How can a protein grip a surface where acidic, basic and nonpolar side chains lie intermingled? Covering nonpolar groups releases water, but burying a charge without a partner costs energy. Here a nanobody faces that problem across helices, strands and loops of the regulatory protein ArsR from Caldicellulosiruptor.

Target sequence: MTRLNEILYALSDTTRLRILNILAHREQNVSSLVHLIQESQPKVSRHLAYLKNVGLIEARNHAQKRIYSIKEDVFEKYPFLKALIQDLAKVDIFANDLRLLSSLS

Starting nanobody: QLQLQESGPGLVKPSETLSLTCTVSGGYVNGGAALWSWIRQPPGKGLEWIGHIGFGGSTKYNPSLENRVTISVDTSKNQFSLKLSSVTAADTAVYYCARAHQIGKDGYYFDYRGQGTLVTVSS

Structures and outcomes alike are computed, not measured: each verdict reflects how a structure prediction model judges the interface. Numbering runs sequentially along each chain, without an antibody scheme. Every round edits the baseline, the best nanobody so far.

Problem: In CDR2, Phe55 nestles among target Ala24, His25, Phe75, Lys82, Ile85 and Gln86. What does p.Phe55Asn do?

Solution: The modelled interaction gets much weaker, and no reliable bound arrangement emerges. A small polar amide probably cannot replace the ring in this largely nonpolar pocket.

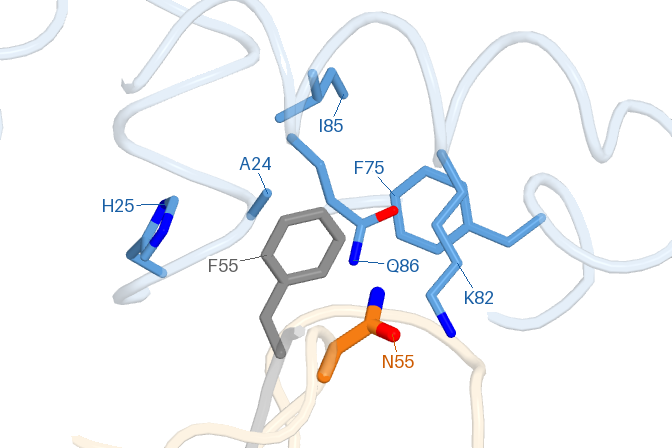
The p.Phe55Asn variant is overlaid on the baseline pose near target His25, Phe75 and Ile85 (old side chain gray, new orange, target blue). Each close-up shows one of several predicted models, with close polar atoms joined by dashes; the description keeps to bonds found in a majority of the models.

Problem: Ile103 of CDR3 rests against target His62 and Ile67. How does p.Ile103Tyr fare?

Solution: It is a predicted loss. Tyrosine keeps target Ile67, reaches Gln28 and Lys65 and hydrogen-bonds to Asn29, but leaves His62. CDR1 also trades contacts, with binder Asn30 losing target Lys82, so the larger ring may shift the whole fit.

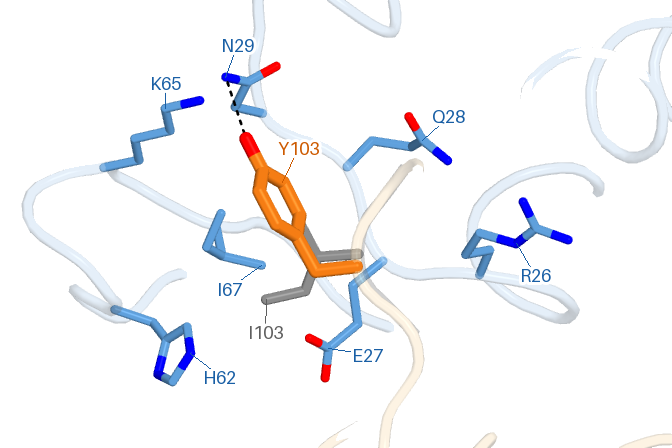
The edit p.Ile103Tyr is shown with target Asn29, His62, Lys65 and Ile67.

Problem: The backbone of Gly104 in CDR3 hydrogen-bonds to target Arg26 and Glu27. What follows from p.Gly104Gln?

Solution: Predicted binding is essentially unchanged, and glycine stays. Glutamine touches target Leu104, but both hydrogen bonds disappear, as do contacts from neighboring binder Gln102 and Lys105. Gains and losses may cancel.

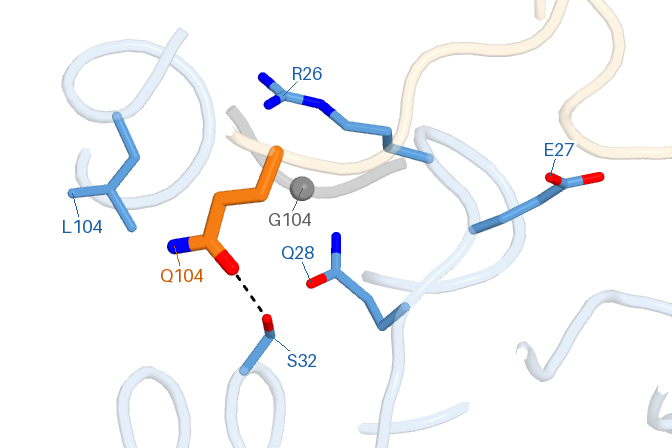
Target Arg26, Glu27 and Leu104 surround p.Gly104Gln.

Problem: Tyr109 in CDR3 hydrogen-bonds to target Arg60 and leans on His62, both in a strand. What does p.Tyr109His do?

Solution: This variant is far less likely to bind, by the model, which cannot place it with confidence. Histidine may be too short to serve both partners.

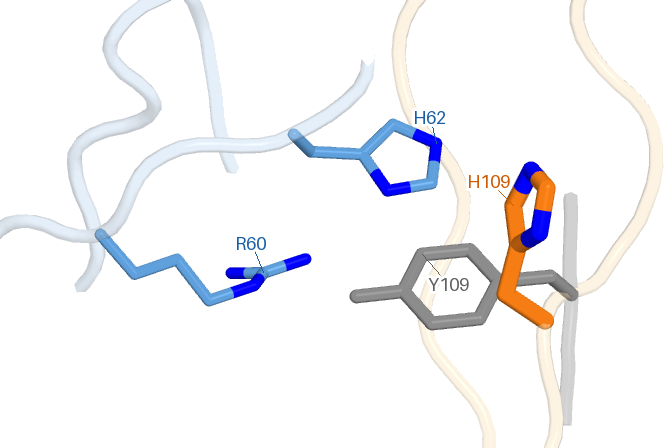
The edit p.Tyr109His appears beside target Arg60 and His62.

Problem: Asn30 of CDR1 hydrogen-bonds to Glu76 and Lys82 in the target's helices. What is the effect of p.Asn30Tyr?

Solution: A large predicted loss results. Tyrosine lies against target Phe75 and Lys82 but makes neither bond. The compact amide, both donor and acceptor, seems better suited to bridging opposite charges.

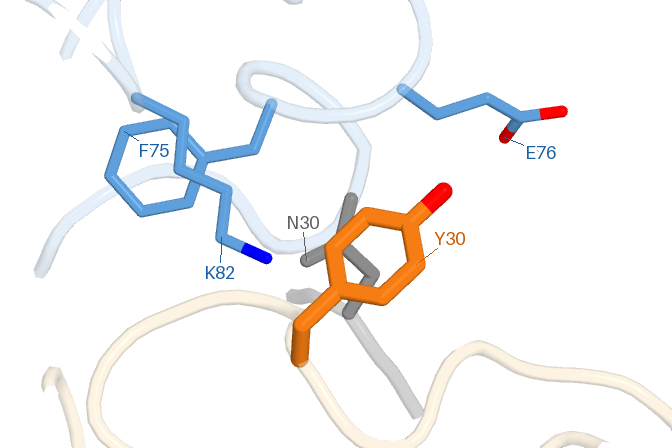
Target Phe75, Glu76 and Lys82 frame p.Asn30Tyr.

Problem: This round returns to binder Tyr109, partner of target Arg60 and His62. How does p.Tyr109Leu fare?

Solution: It is predicted to impair binding severely, leaving no dependable pose. Leucine has neither ring nor hydroxyl. Together with the histidine result, this suggests that the position needs tyrosine's combination of reach, flat surface and hydrogen bonding.

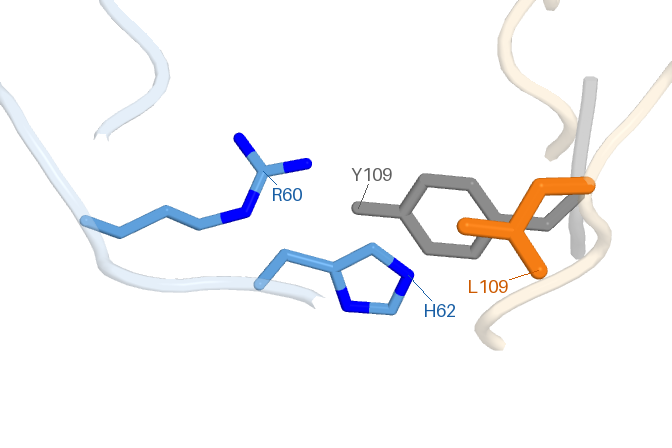
The edit p.Tyr109Leu is drawn with target Arg60 and His62.

Problem: Tyr28 in CDR1 lies against target Asp73 and Glu76. What happens with p.Tyr28Glu?

Solution: The edit is predicted to destabilize the complex greatly, and the nanobody's placement becomes uncertain. Losing the ring's broad surface is a likely cause, perhaps compounded by repulsion between acidic side chains.

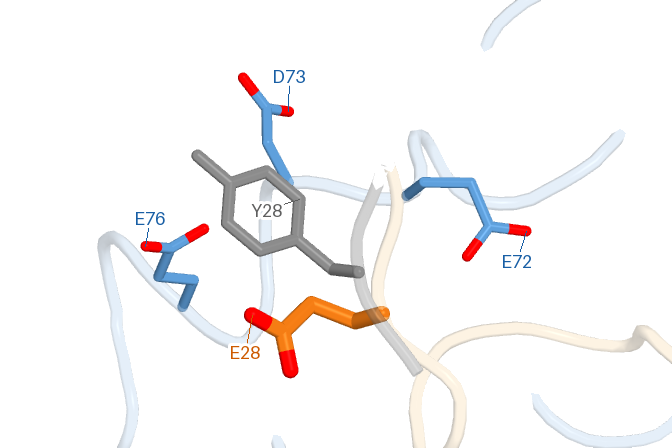
Target Glu72, Asp73 and Glu76 accompany p.Tyr28Glu.

Problem: Ala33 of CDR1 touches target Arg26. What does p.Ala33Ile do?

Solution: The modelled interaction gets far weaker, with no trustworthy structure to inspect. A branched side chain probably crowds a space that suits a methyl group.

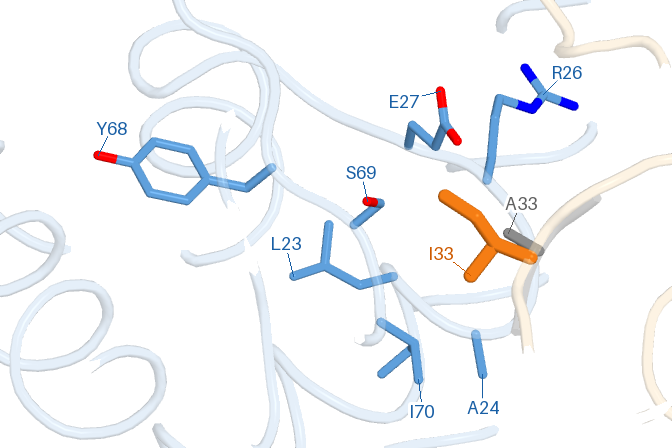
The p.Ala33Ile variant is overlaid on the baseline pose near target Ala24, Arg26 and Ile70.

Problem: Lys105 in CDR3 contacts target Leu104. What comes of p.Lys105Phe?

Solution: It is a predicted gain, and Phe105 enters the baseline. The ring keeps target Leu104 and adds Ser32, His35 and Leu36 along a helix, while binder Ala33 picks up target His25. This leucine-bearing patch plausibly prefers a rigid nonpolar ring to a flexible charged chain.

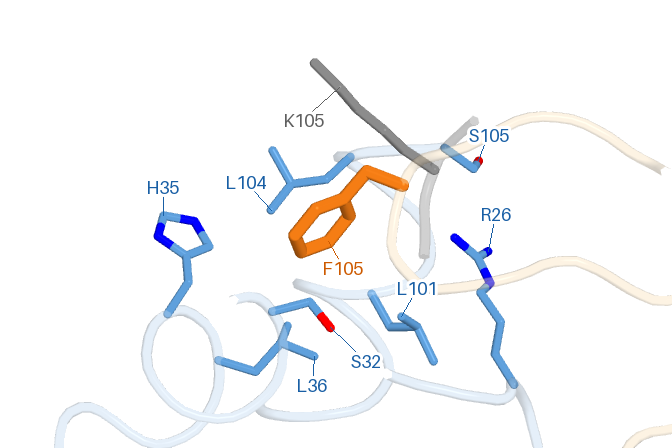
The edit p.Lys105Phe is shown among target Ser32, His35, Leu36 and Leu104.

Problem: Binder Phe105 now spans target Ser32, His35, Leu36 and Leu104. How does p.Phe105Pro compare?

Solution: Proline is predicted to impair binding, so phenylalanine stays. Like lysine, it reaches only target Leu104, and binder Ala33 and Ile103 each lose a contact. Nonpolar character seems insufficient without the size to reach the helix.

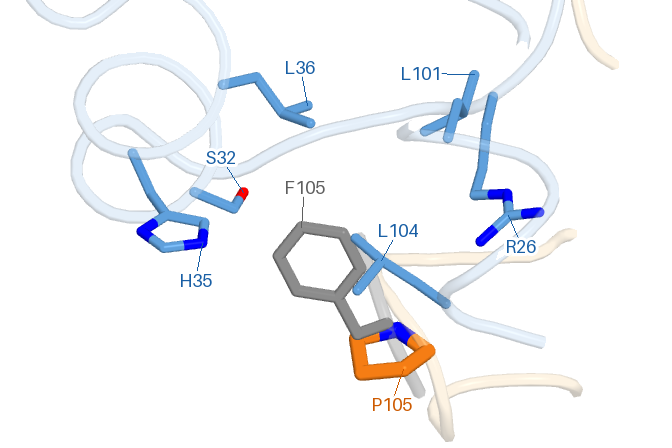
Target His35, Leu36 and Leu104 appear around p.Phe105Pro.

Problem: Gly57 of CDR2 has no consistent partner on the target. What does p.Gly57Asp do?

Solution: The modelled interaction gets stronger, and Asp57 is carried forward. Aspartate finds no lasting partner either, so the contacts do not explain the gain.

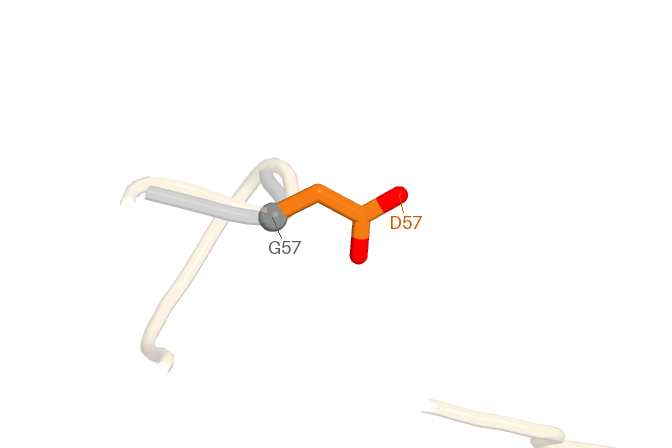
The edit p.Gly57Asp is shown with no target residue near enough to draw.

Problem: Next door, binder Gly56 just grazes target Gln86. What follows from p.Gly56Leu?

Solution: The edit is predicted to stabilize the complex and joins the baseline. Leucine settles against target Lys82 and Gln86, taking over packing from binder Asn30 and Phe55, respectively. It likely covers the carbon-rich stems of these long polar side chains.

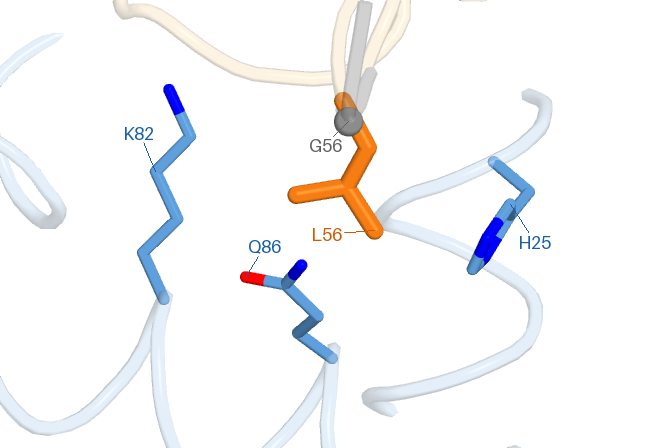
Target His25, Lys82 and Gln86 surround p.Gly56Leu.

Problem: Gly32 in CDR1 lightly brushes target Ala24 and Phe75. How does p.Gly32His fare?

Solution: By the model, this variant is less likely to bind. Histidine meets target Ile70 and Glu72, but binder Gln102 loses a hydrogen bond to target Arg26. The added bulk may disturb how the loops sit.

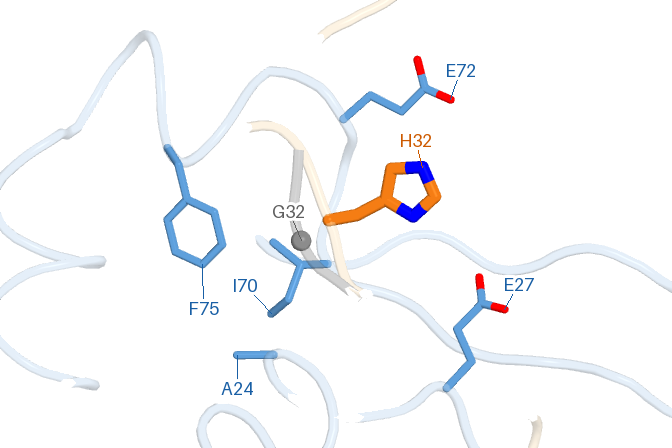
The edit p.Gly32His is drawn with target Ala24, Ile70, Glu72 and Phe75.

Problem: His101 of CDR3 presses against target Glu27 and hydrogen-bonds to it. What is the effect of p.His101Leu?

Solution: The predicted loss is large. Leucine only skims Arg99, elsewhere on the target, and binder Ala33 leaves target His25, suggesting a shifted pose. Leucine's inability to donate a side-chain hydrogen bond to the carboxylate is a likely cause.

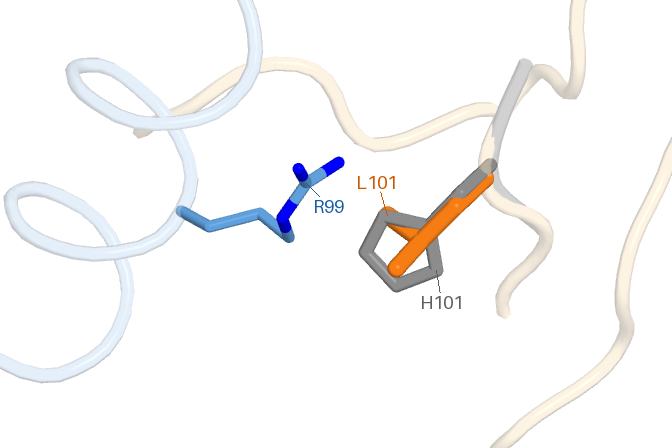
For p.His101Leu, the previous binder is overlaid on the new pose beside target Arg99.

Problem: Asp106 in CDR3 makes no persistent target contact. What does p.Asp106Glu do?

Solution: The modelled interaction stays about level, so aspartate remains. The longer side chain forms a salt bridge with target Lys65, but the costs of shedding water and fixing two flexible chains may offset the attraction.

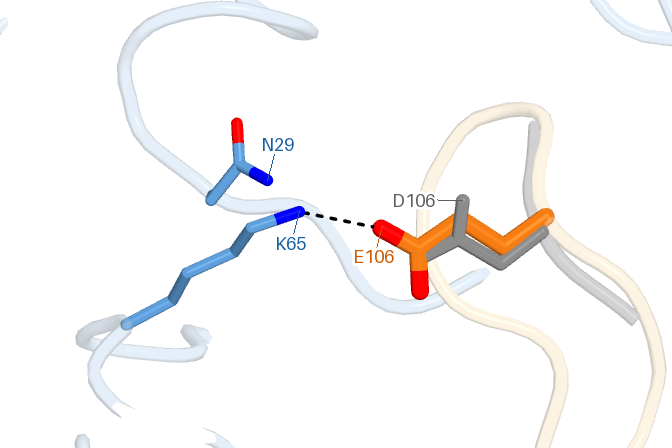
The edit p.Asp106Glu appears with target Asn29 and Lys65.

Problem: In the baseline, binder Tyr28 covers target Glu72, Asp73 and Glu76. What comes of p.Tyr28Ala?

Solution: It is predicted to impair binding sharply. Alanine makes only a backbone hydrogen bond to target Glu72, and binder Asn30 loses its bond to target Glu76. Since both alanine and glutamate fare badly, the missing tyrosine surface is a better explanation than charge alone.

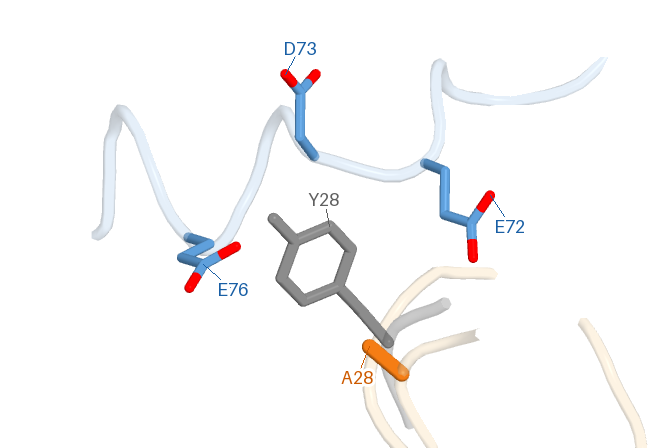
Target Glu72, Asp73 and Glu76 frame p.Tyr28Ala.

The best design carries p.Gly56Leu/p.Gly57Asp/p.Lys105Phe, and its modelled interaction is far stronger than that of the starting nanobody.

Final nanobody: QLQLQESGPGLVKPSETLSLTCTVSGGYVNGGAALWSWIRQPPGKGLEWIGHIGFLDSTKYNPSLENRVTISVDTSKNQFSLKLSSVTAADTAVYYCARAHQIGFDGYYFDYRGQGTLVTVSS

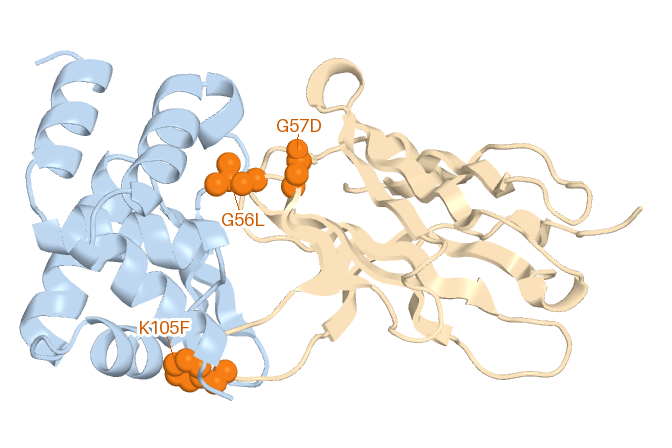
The whole complex shows the target in pale blue and the binder in pale orange, with p.Gly56Leu/p.Gly57Asp/p.Lys105Phe as orange spheres.

Against this target, the predictions favor large nonpolar side chains on the helical patches: binder Phe55 near target Phe75 and Ile85, Leu56 over target Lys82 and Gln86, and Phe105 by target Leu36 and Leu104. They favor tyrosine at binder positions 28 and 109, facing the acidic patch and target Arg60, respectively. They also prefer binder Ile103 against the strands and, for reasons unseen, Asp57.

The target's charged residues appear to want well-placed hydrogen bonds: binder Asn30 to target Glu76 and Lys82, His101 to target Glu27, and the CDR3 backbone along target Arg26 and Glu27. The predictions advise against shrinking the aromatic anchors, adding bulk at binder positions 32, 33 or 103, and trading the hydrogen bonds of Asn30 or His101 for nonpolar surface.